The binder covers a largely loop-built surface on a nucleotidyltransferase family protein from Micrococcales, where exposed prolines and other nonpolar side chains lie among charged groups.

Target sequence: MTASRTPPLETVRALQAALAEAGVPSVVGGSGLLAALELVDEARDWDLVLPAGSVEAVERVLAALGLEATRAADEHPLYATEAMFTVDAGDHTIDVLVGFALRTPDGVVAIPARAGGTWRGLVMARADDWVVAYRAMGRDARAELLEGASPGGLSAGAHPPRGSAPPSS

Starting binder, a 74-residue minibinder: SYEELIKIAVNFLKEAEKLLENYASEDAVKLVREVLKAEEPEELYKRLLEAAEKNPELKKHWEARVKMVKGDGP

Here is the predicted structure of the unmutated complex.
């Protein structure tokens, strides 16, 4: 509740826009999505989800923007993600998840890069996709927060997604 | 905390047999089956830690689940 603040939006907005210009859709998930839905007070960092097959485009866009990034080693047995980059934005980081996917007992679950709305100039992920992601991670408390929010509804500049009676939870 | 890890272990073990059948080895699966003979959560956790020290694949999966649940990632 104290000391934390949502990181600046300029770099993640620029990255998302440059990706879109290169034909690569992206969406913000993770704590940024939770913050957009007012389920947490502030985002801790930015998490961008991109479709599988976009690694070369990501590398080109990062180089064009002059952004330094480290590609994570492929050692985590529960991630089936094609590539993970940590982008150095100076005073914060942006995680880039290309082909975000998780190993579950029933097989690999891909988390699609589907738009759920806009918030502060960012294209945001869908809440229902991140319920799946958090359940697959064993982060049930965060999944429950998302399920308890109005489905697909983003607050403050967001577009309510459904005709369901709010709040459903 | 100790009690938080017990909860993670119990939840991990609910999935572990099938997860390791799909993504690891028969030896890791056999160890999980022995762990699951315990009934109490704290005993399950202690036996899981012992089994993980015997099998690098099981250890890797257990540590990854802890990191995934407790981590600052997405």
């Amino acid at each position: 509740m104290t000391a934390s603040r949502t990181p600046p939006l300029e770099t993640v907005r620029a990255l998302q826009a440059a990706l879109a210009e290169a034909g690569v859709p992206s969406v913000v998930g993770g704590s940024g999505l939770l913050a957009a839905l007012e389920l947490v007070d502030e985002a801790r960092d930015w998490d961008l989800v991109l479709p599988a097959g976009s690694v070369e485009a990501v590398e080109r866009v990062l180089a064009a923007l002059g952004l330094e990034a480290t590609r994570a080693a492929d050692e985590h047995p529960l991630y089936a993600t094609e590539a993970m980059f940590t982008v150095d934005a100076g005073d914060h980081t942006i995680d880039v998840l290309v082909g975000f996917a998780l190993r579950t007992p029933d097989g690999v679950v891909a988390i699609p890069a589907r738009a759920g709305g806009t918030w502060r100039g960012l294209v945001m992920a869908r809440a229902d996709d991140w319920v799946v992601a958090y359940r697959a991670m064993g982060r049930d408390a965060r999944a429950e927060l998302l399920e308890g929010a109005s489905p697909g509804g983003l607050s403050a500049g967001a577009h309510p997604p459904r005709g369901s009676a709010p709040p459903s939870s | 905390s100790y009690e938080e890890l017990i909860k993670i272990a119990v939840n991990f073990l609910k999935e572990a047999e099938k997860l390791l059948e799909n993504y690891a080895s028969e030896d890791a699966v056999k160890l999980v089956r022995e762990v699951l003979k315990a009934e109490e959560p704290e005993e399950l956790y202690k036996r899981l830690l012992e089994a993980a020290e015997k099998n690098p694949e099981l250890k890797k999966h257990w540590e990854a689940r802890v990191k995934m649940v407790k981590g600052d990632g997405p």

The binder's first helix lies along the target loop around Pro105, its fourth helix crosses target His76, Pro77 and Leu78, and its tail reaches toward target Trp130. All structures and binding effects here are model predictions, not experimental findings. Each mutant is made from the incumbent, the best design so far, and compared with it.

## Mutant A64F

Binder Ala64, in the fourth helix, rests against target His76, Pro77 and Leu78, and its backbone hydrogen-bonds to His76. Under A64F, the predicted interface becomes weaker, and the incumbent stays. The mutant has no reliable pose, but a phenyl ring probably cannot fit where a methyl group sits so close to the target.

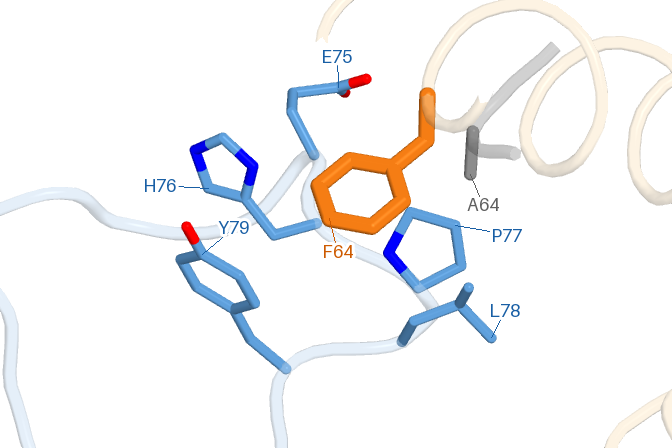
A64F beside target His76, Pro77 and Leu78, with the old side chain gray, the new one orange and target residues blue. Here and below, any dashes link polar atoms that lie close in one sampled model; the text goes by what most predictions agree on, which may be fewer bonds.

## Mutant H61Q

One turn earlier, binder His61 lies against target Pro77. H61Q sends computed affinity sharply down and is discarded. The modelled placement becomes uncertain. Flat rings pair well with proline, and a flexible, polar glutamine may be a poor substitute.

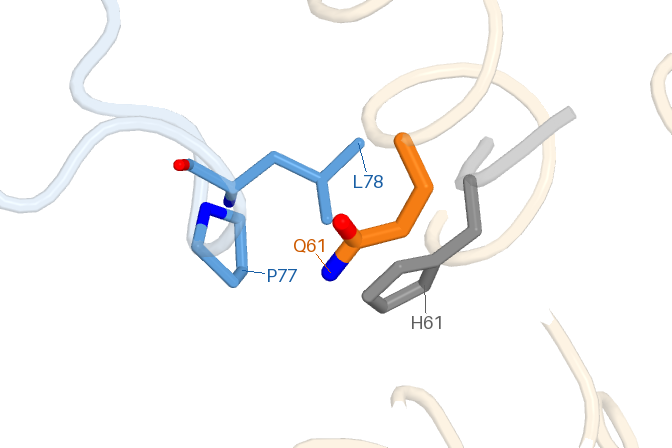
H61Q with target Pro77 and Leu78.

## Mutant K18Y

In the first helix, binder Lys18 touches target Pro105 and forms a salt bridge with Asp106. Introducing K18Y greatly lowers predicted affinity, so lysine stays. No dependable pose emerges, though the loss of positive charge beside the aspartate is a plausible cause.

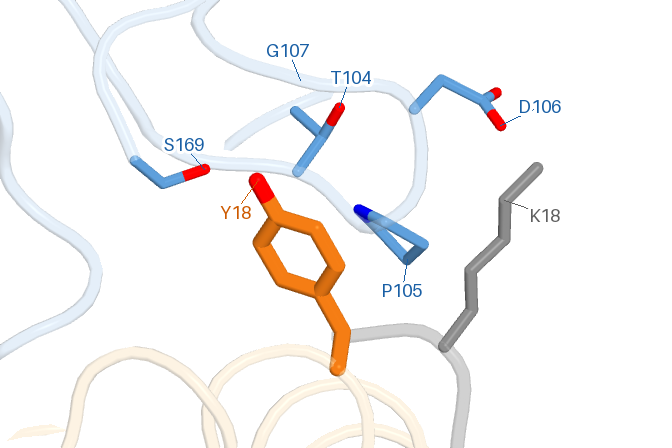
K18Y with target Thr104, Pro105, Asp106 and Gly107.

## Mutant K18N

The same lysine, with its Pro105 contact and Asp106 salt bridge, now becomes a small amide. Calculations indicate that K18N disfavors complex formation, and it is dropped. The pose is again uncertain. Since both a large and a small neutral residue fare worse, lysine's charge probably matters.

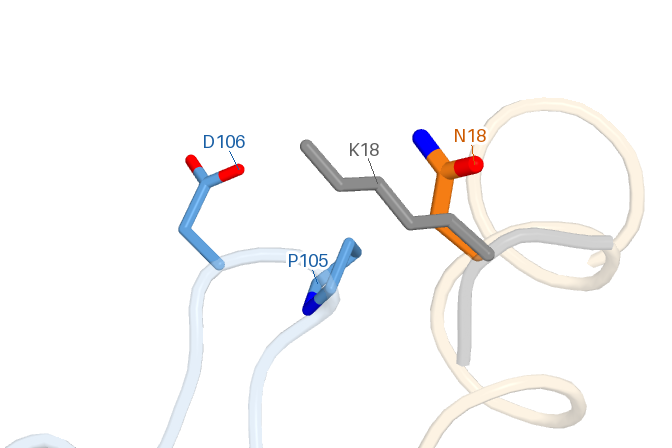
K18N with target Pro105 and Asp106.

## Mutant K67R

K67R alters a lysine in the binder's fourth helix that only grazes target His76. Predicted binding is essentially unaffected, and the incumbent stands. Arginine makes the same glancing contact, so the exchange of positive groups apparently adds little.

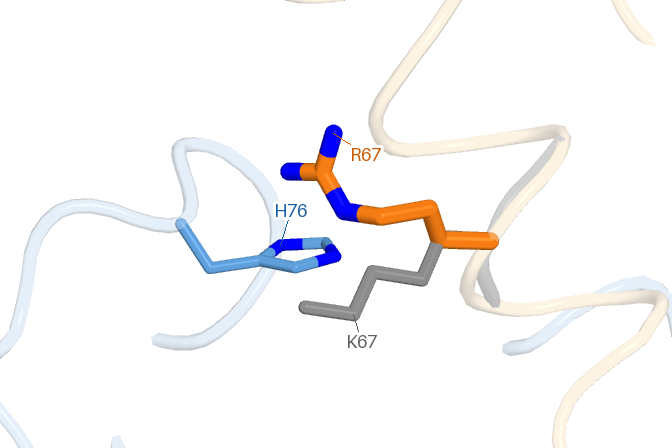
K67R near target His76.

## Mutant R65K

Binder Arg65, also in the fourth helix, leans on target Leu78. With R65K, computed binding moves in neither direction, and arginine is retained. Lysine keeps that contact and hydrogen-bonds to the backbone of target Met137, while binder Tyr23 loses its bond to the backbone of target Thr104. Gain and loss may cancel.

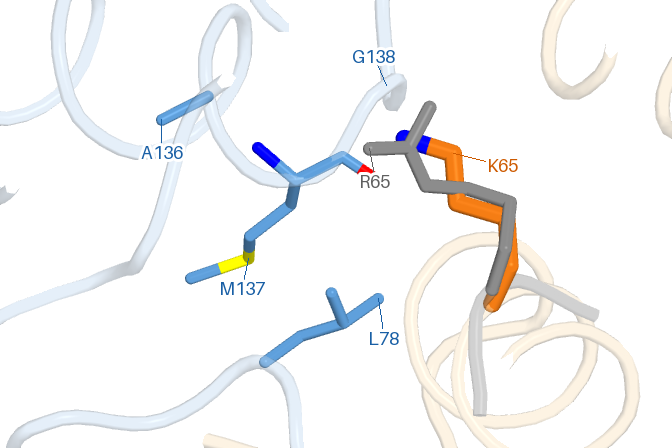
R65K with target Leu78, Ala136, Met137 and Gly138.

## Mutant V69A

Late in the fourth helix, binder Val69 sits against target Gly138. Under V69A, the modelled interface is neither stronger nor weaker, so valine remains. Alanine gives up that contact, and its backbone bonds to target Arg139. Binder Gly71 loses its own bond to Arg139, and binder Met68 leaves target Leu102. The contacts seem to shuffle without net benefit.

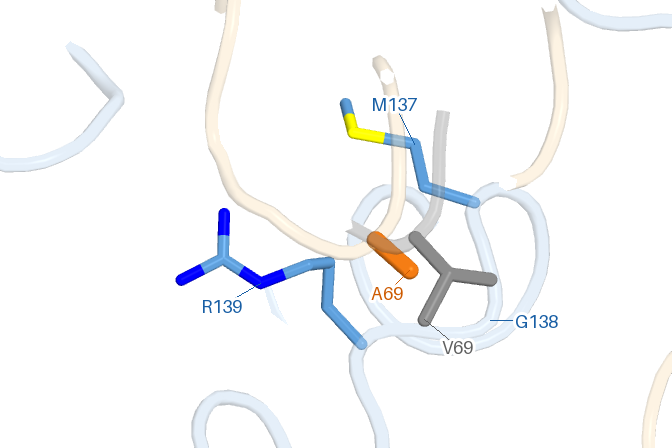
V69A with target Met137, Gly138 and Arg139.

## Mutant R65Y

R65Y puts an aromatic ring where binder Arg65 meets target Leu78. Predicted affinity comes out flat, and the incumbent is unchanged. Tyrosine still touches Leu78, although the binder's Gly71 loses its bond to target Arg139 and its Pro74 loses contact with target Met137. Arginine, lysine and tyrosine all offer carbon surface to the leucine, which may be all it needs.

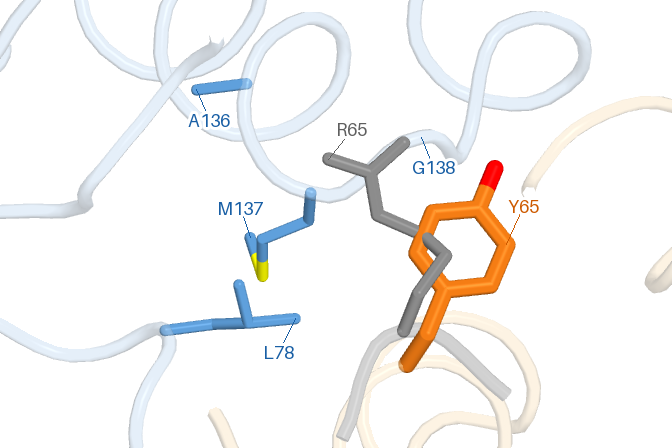
R65Y with target Leu78, Ala136, Met137 and Gly138.

## Mutant Y23L

In the first helix, binder Tyr23 lies on target Arg103 and hydrogen-bonds to the backbone of Thr104. Introducing Y23L lowers predicted affinity, and tyrosine is kept. The complex cannot be placed with confidence. Leucine lacks both ring and hydroxyl, and either loss could be responsible.

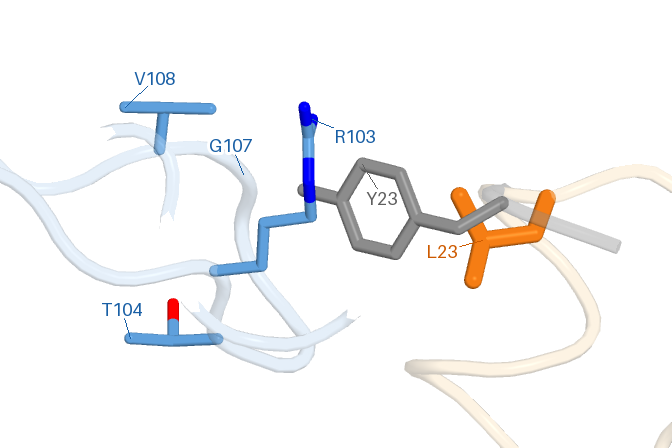
Y23L with target Arg103, Thr104, Gly107 and Val108.

## Mutant P74F

The binder's last residue, Pro74, contacts target Leu97, Phe100, Trp130 and Met137, with a backbone hydrogen bond to Tyr134. Calculations indicate that P74F favors complex formation, and this mutant becomes the incumbent.

Phenylalanine trades Phe100 for target Asp47 and Tyr79 while keeping the other contacts. Its backbone also gains bonds to target Arg142 and the backbone of Ser31. Elsewhere, binder Met68 loses target Leu102, and binder Gly71 loses its bond to target Arg139. The larger ring probably fills this mostly nonpolar pocket better, and removing proline's constraint may help the chain end reach polar partners.

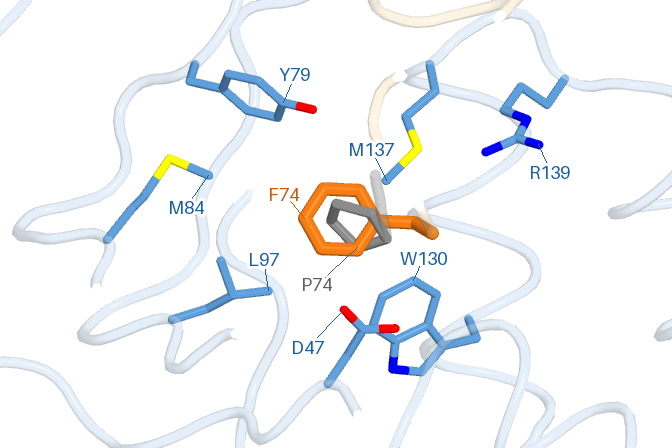
P74F among target Asp47, Tyr79, Leu97, Trp130 and Met137.

## Mutant H61F

H61F changes the binder histidine that rests on target Pro77. Predicted binding is greatly enhanced, and the new incumbent carries both P74F and H61F. Phenylalanine covers target Leu78 as well as Pro77. Taken with the glutamine mutant, this suggests that the patch prefers a ring, and a nonpolar one most of all.

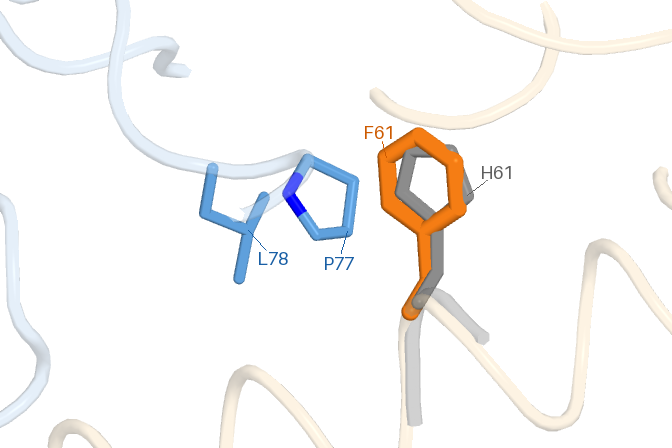
H61F with target Pro77 and Leu78.

## Mutant L19P

Binder Leu19, in the first helix, spans two target loops, touching Leu78, Thr104 and Pro105. With L19P, the direction of computed binding is steeply downward, and the mutation is rejected. Proline reaches only Pro105, and binder Asn22 loses its hydrogen bond to that residue's backbone. Besides being shorter, proline lacks an amide hydrogen and probably distorts the helix.

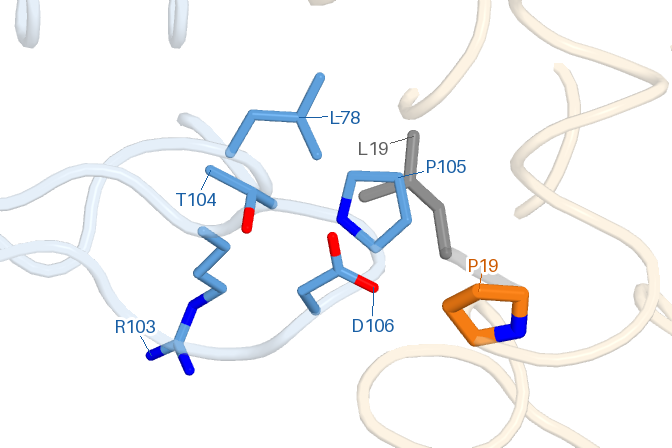
L19P with target Leu78, Thr104 and Pro105.

## Mutant K70S

Binder Lys70, at the end of the fourth helix, has no persistent target contact. Under K70S, predicted interface strength stays about level, and the incumbent holds. Serine finds no partner either, which likely explains the indifference.

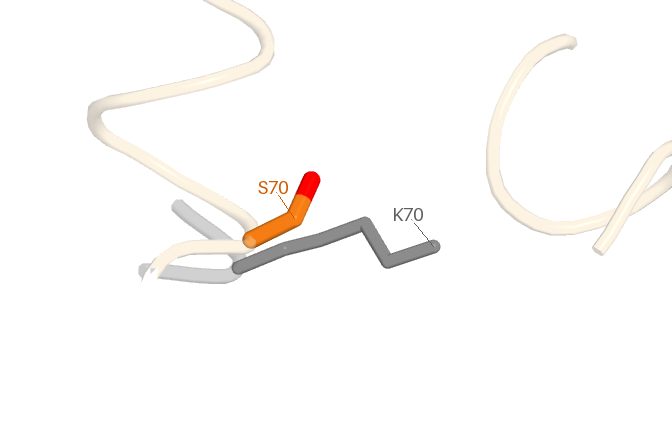
K70S, with no target residue close enough to draw.

## Mutant M68I

In the incumbent's fourth helix, Met68 nestles among target His76, Leu78, Tyr79 and Met137, and again reaches Leu102. M68I brings computed affinity down and is set aside. Isoleucine misses both leucines, and binder Arg65 loses a hydrogen bond that it now makes to the backbone of target Ala136. A short, branched chain seems unable to follow the recess as flexible methionine does.

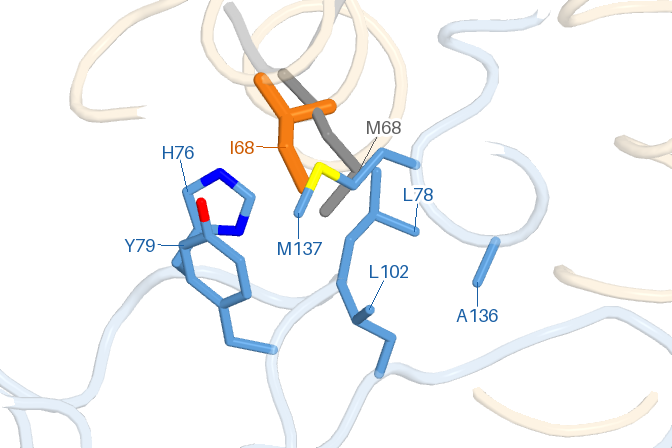
M68I among target His76, Leu78, Tyr79, Leu102 and Met137.

## Mutant K67R, revisited

With both phenylalanines present, binder Lys67 makes no lasting contact with the target. Introducing K67R leaves predicted affinity about the same, so lysine stays. Arginine merely brushes target His76, consistent with a position at the rim of the interface.

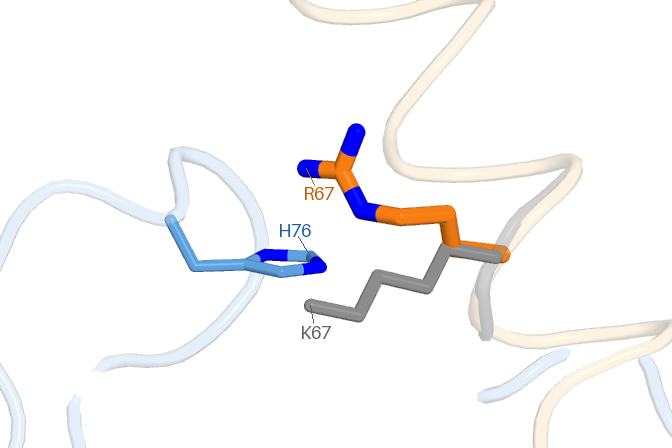
K67R near target His76 in the phenylalanine-bearing binder.

## Mutant E15D

Binder Glu15, in the first helix, touches target Pro105. Calculations indicate that E15D is roughly neutral toward complex formation, and it is not adopted. Aspartate preserves both charge and contact, so the extra methylene appears dispensable.

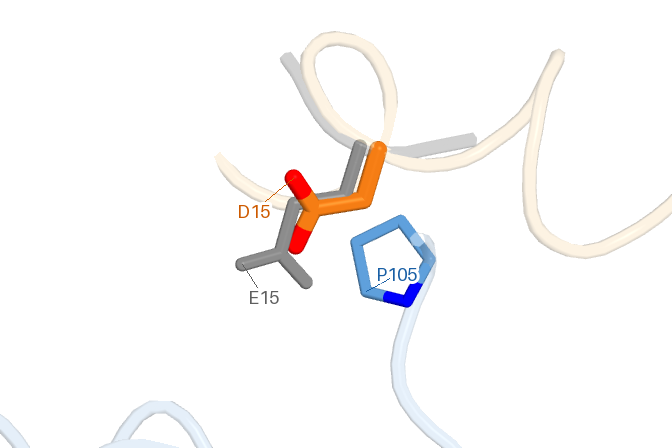
E15D beside target Pro105.

## What the target wants

The best design carries H61F and P74F. Its interface is modelled with confidence, and its predicted binding is far better than that of the starting binder.

Final sequence: SYEELIKIAVNFLKEAEKLLENYASEDAVKLVREVLKAEEPEELYKRLLEAAEKNPELKKFWEARVKMVKGDGF

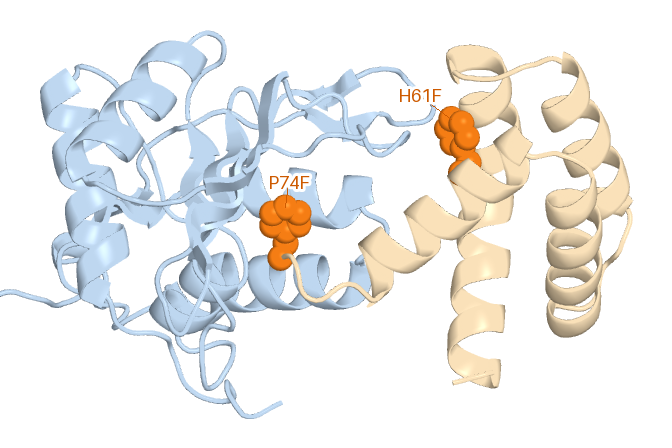
The final complex, with the target pale blue, the binder pale orange and the side chains changed by H61F and P74F as orange spheres.

The predictions favor nonpolar side chains matched to the space available. On the binder's fourth helix, that means an aromatic ring at 61 over target Pro77 and Leu78, a small residue at 64, and a long, flexible methionine at 68. At the binder's tip, they favor phenylalanine at 74, in the pocket lined by target Tyr79, Leu97, Trp130 and Met137.

On the first helix, they favor a positive Lys18 facing target Asp106, Leu19 bridging the two target loops, and Tyr23 against target Arg103 and Thor104's backbone carbonyl or amide. Binder positions 15, 65, 67, 69 and 70 tolerate the substitutions tried, without a clear predicted gain.

The changes to avoid, by these calculations, are bulk at 64, a flexible amide at 61, branching at 68, loss of the charge at 18, proline at 19, and a plain aliphatic chain at 23.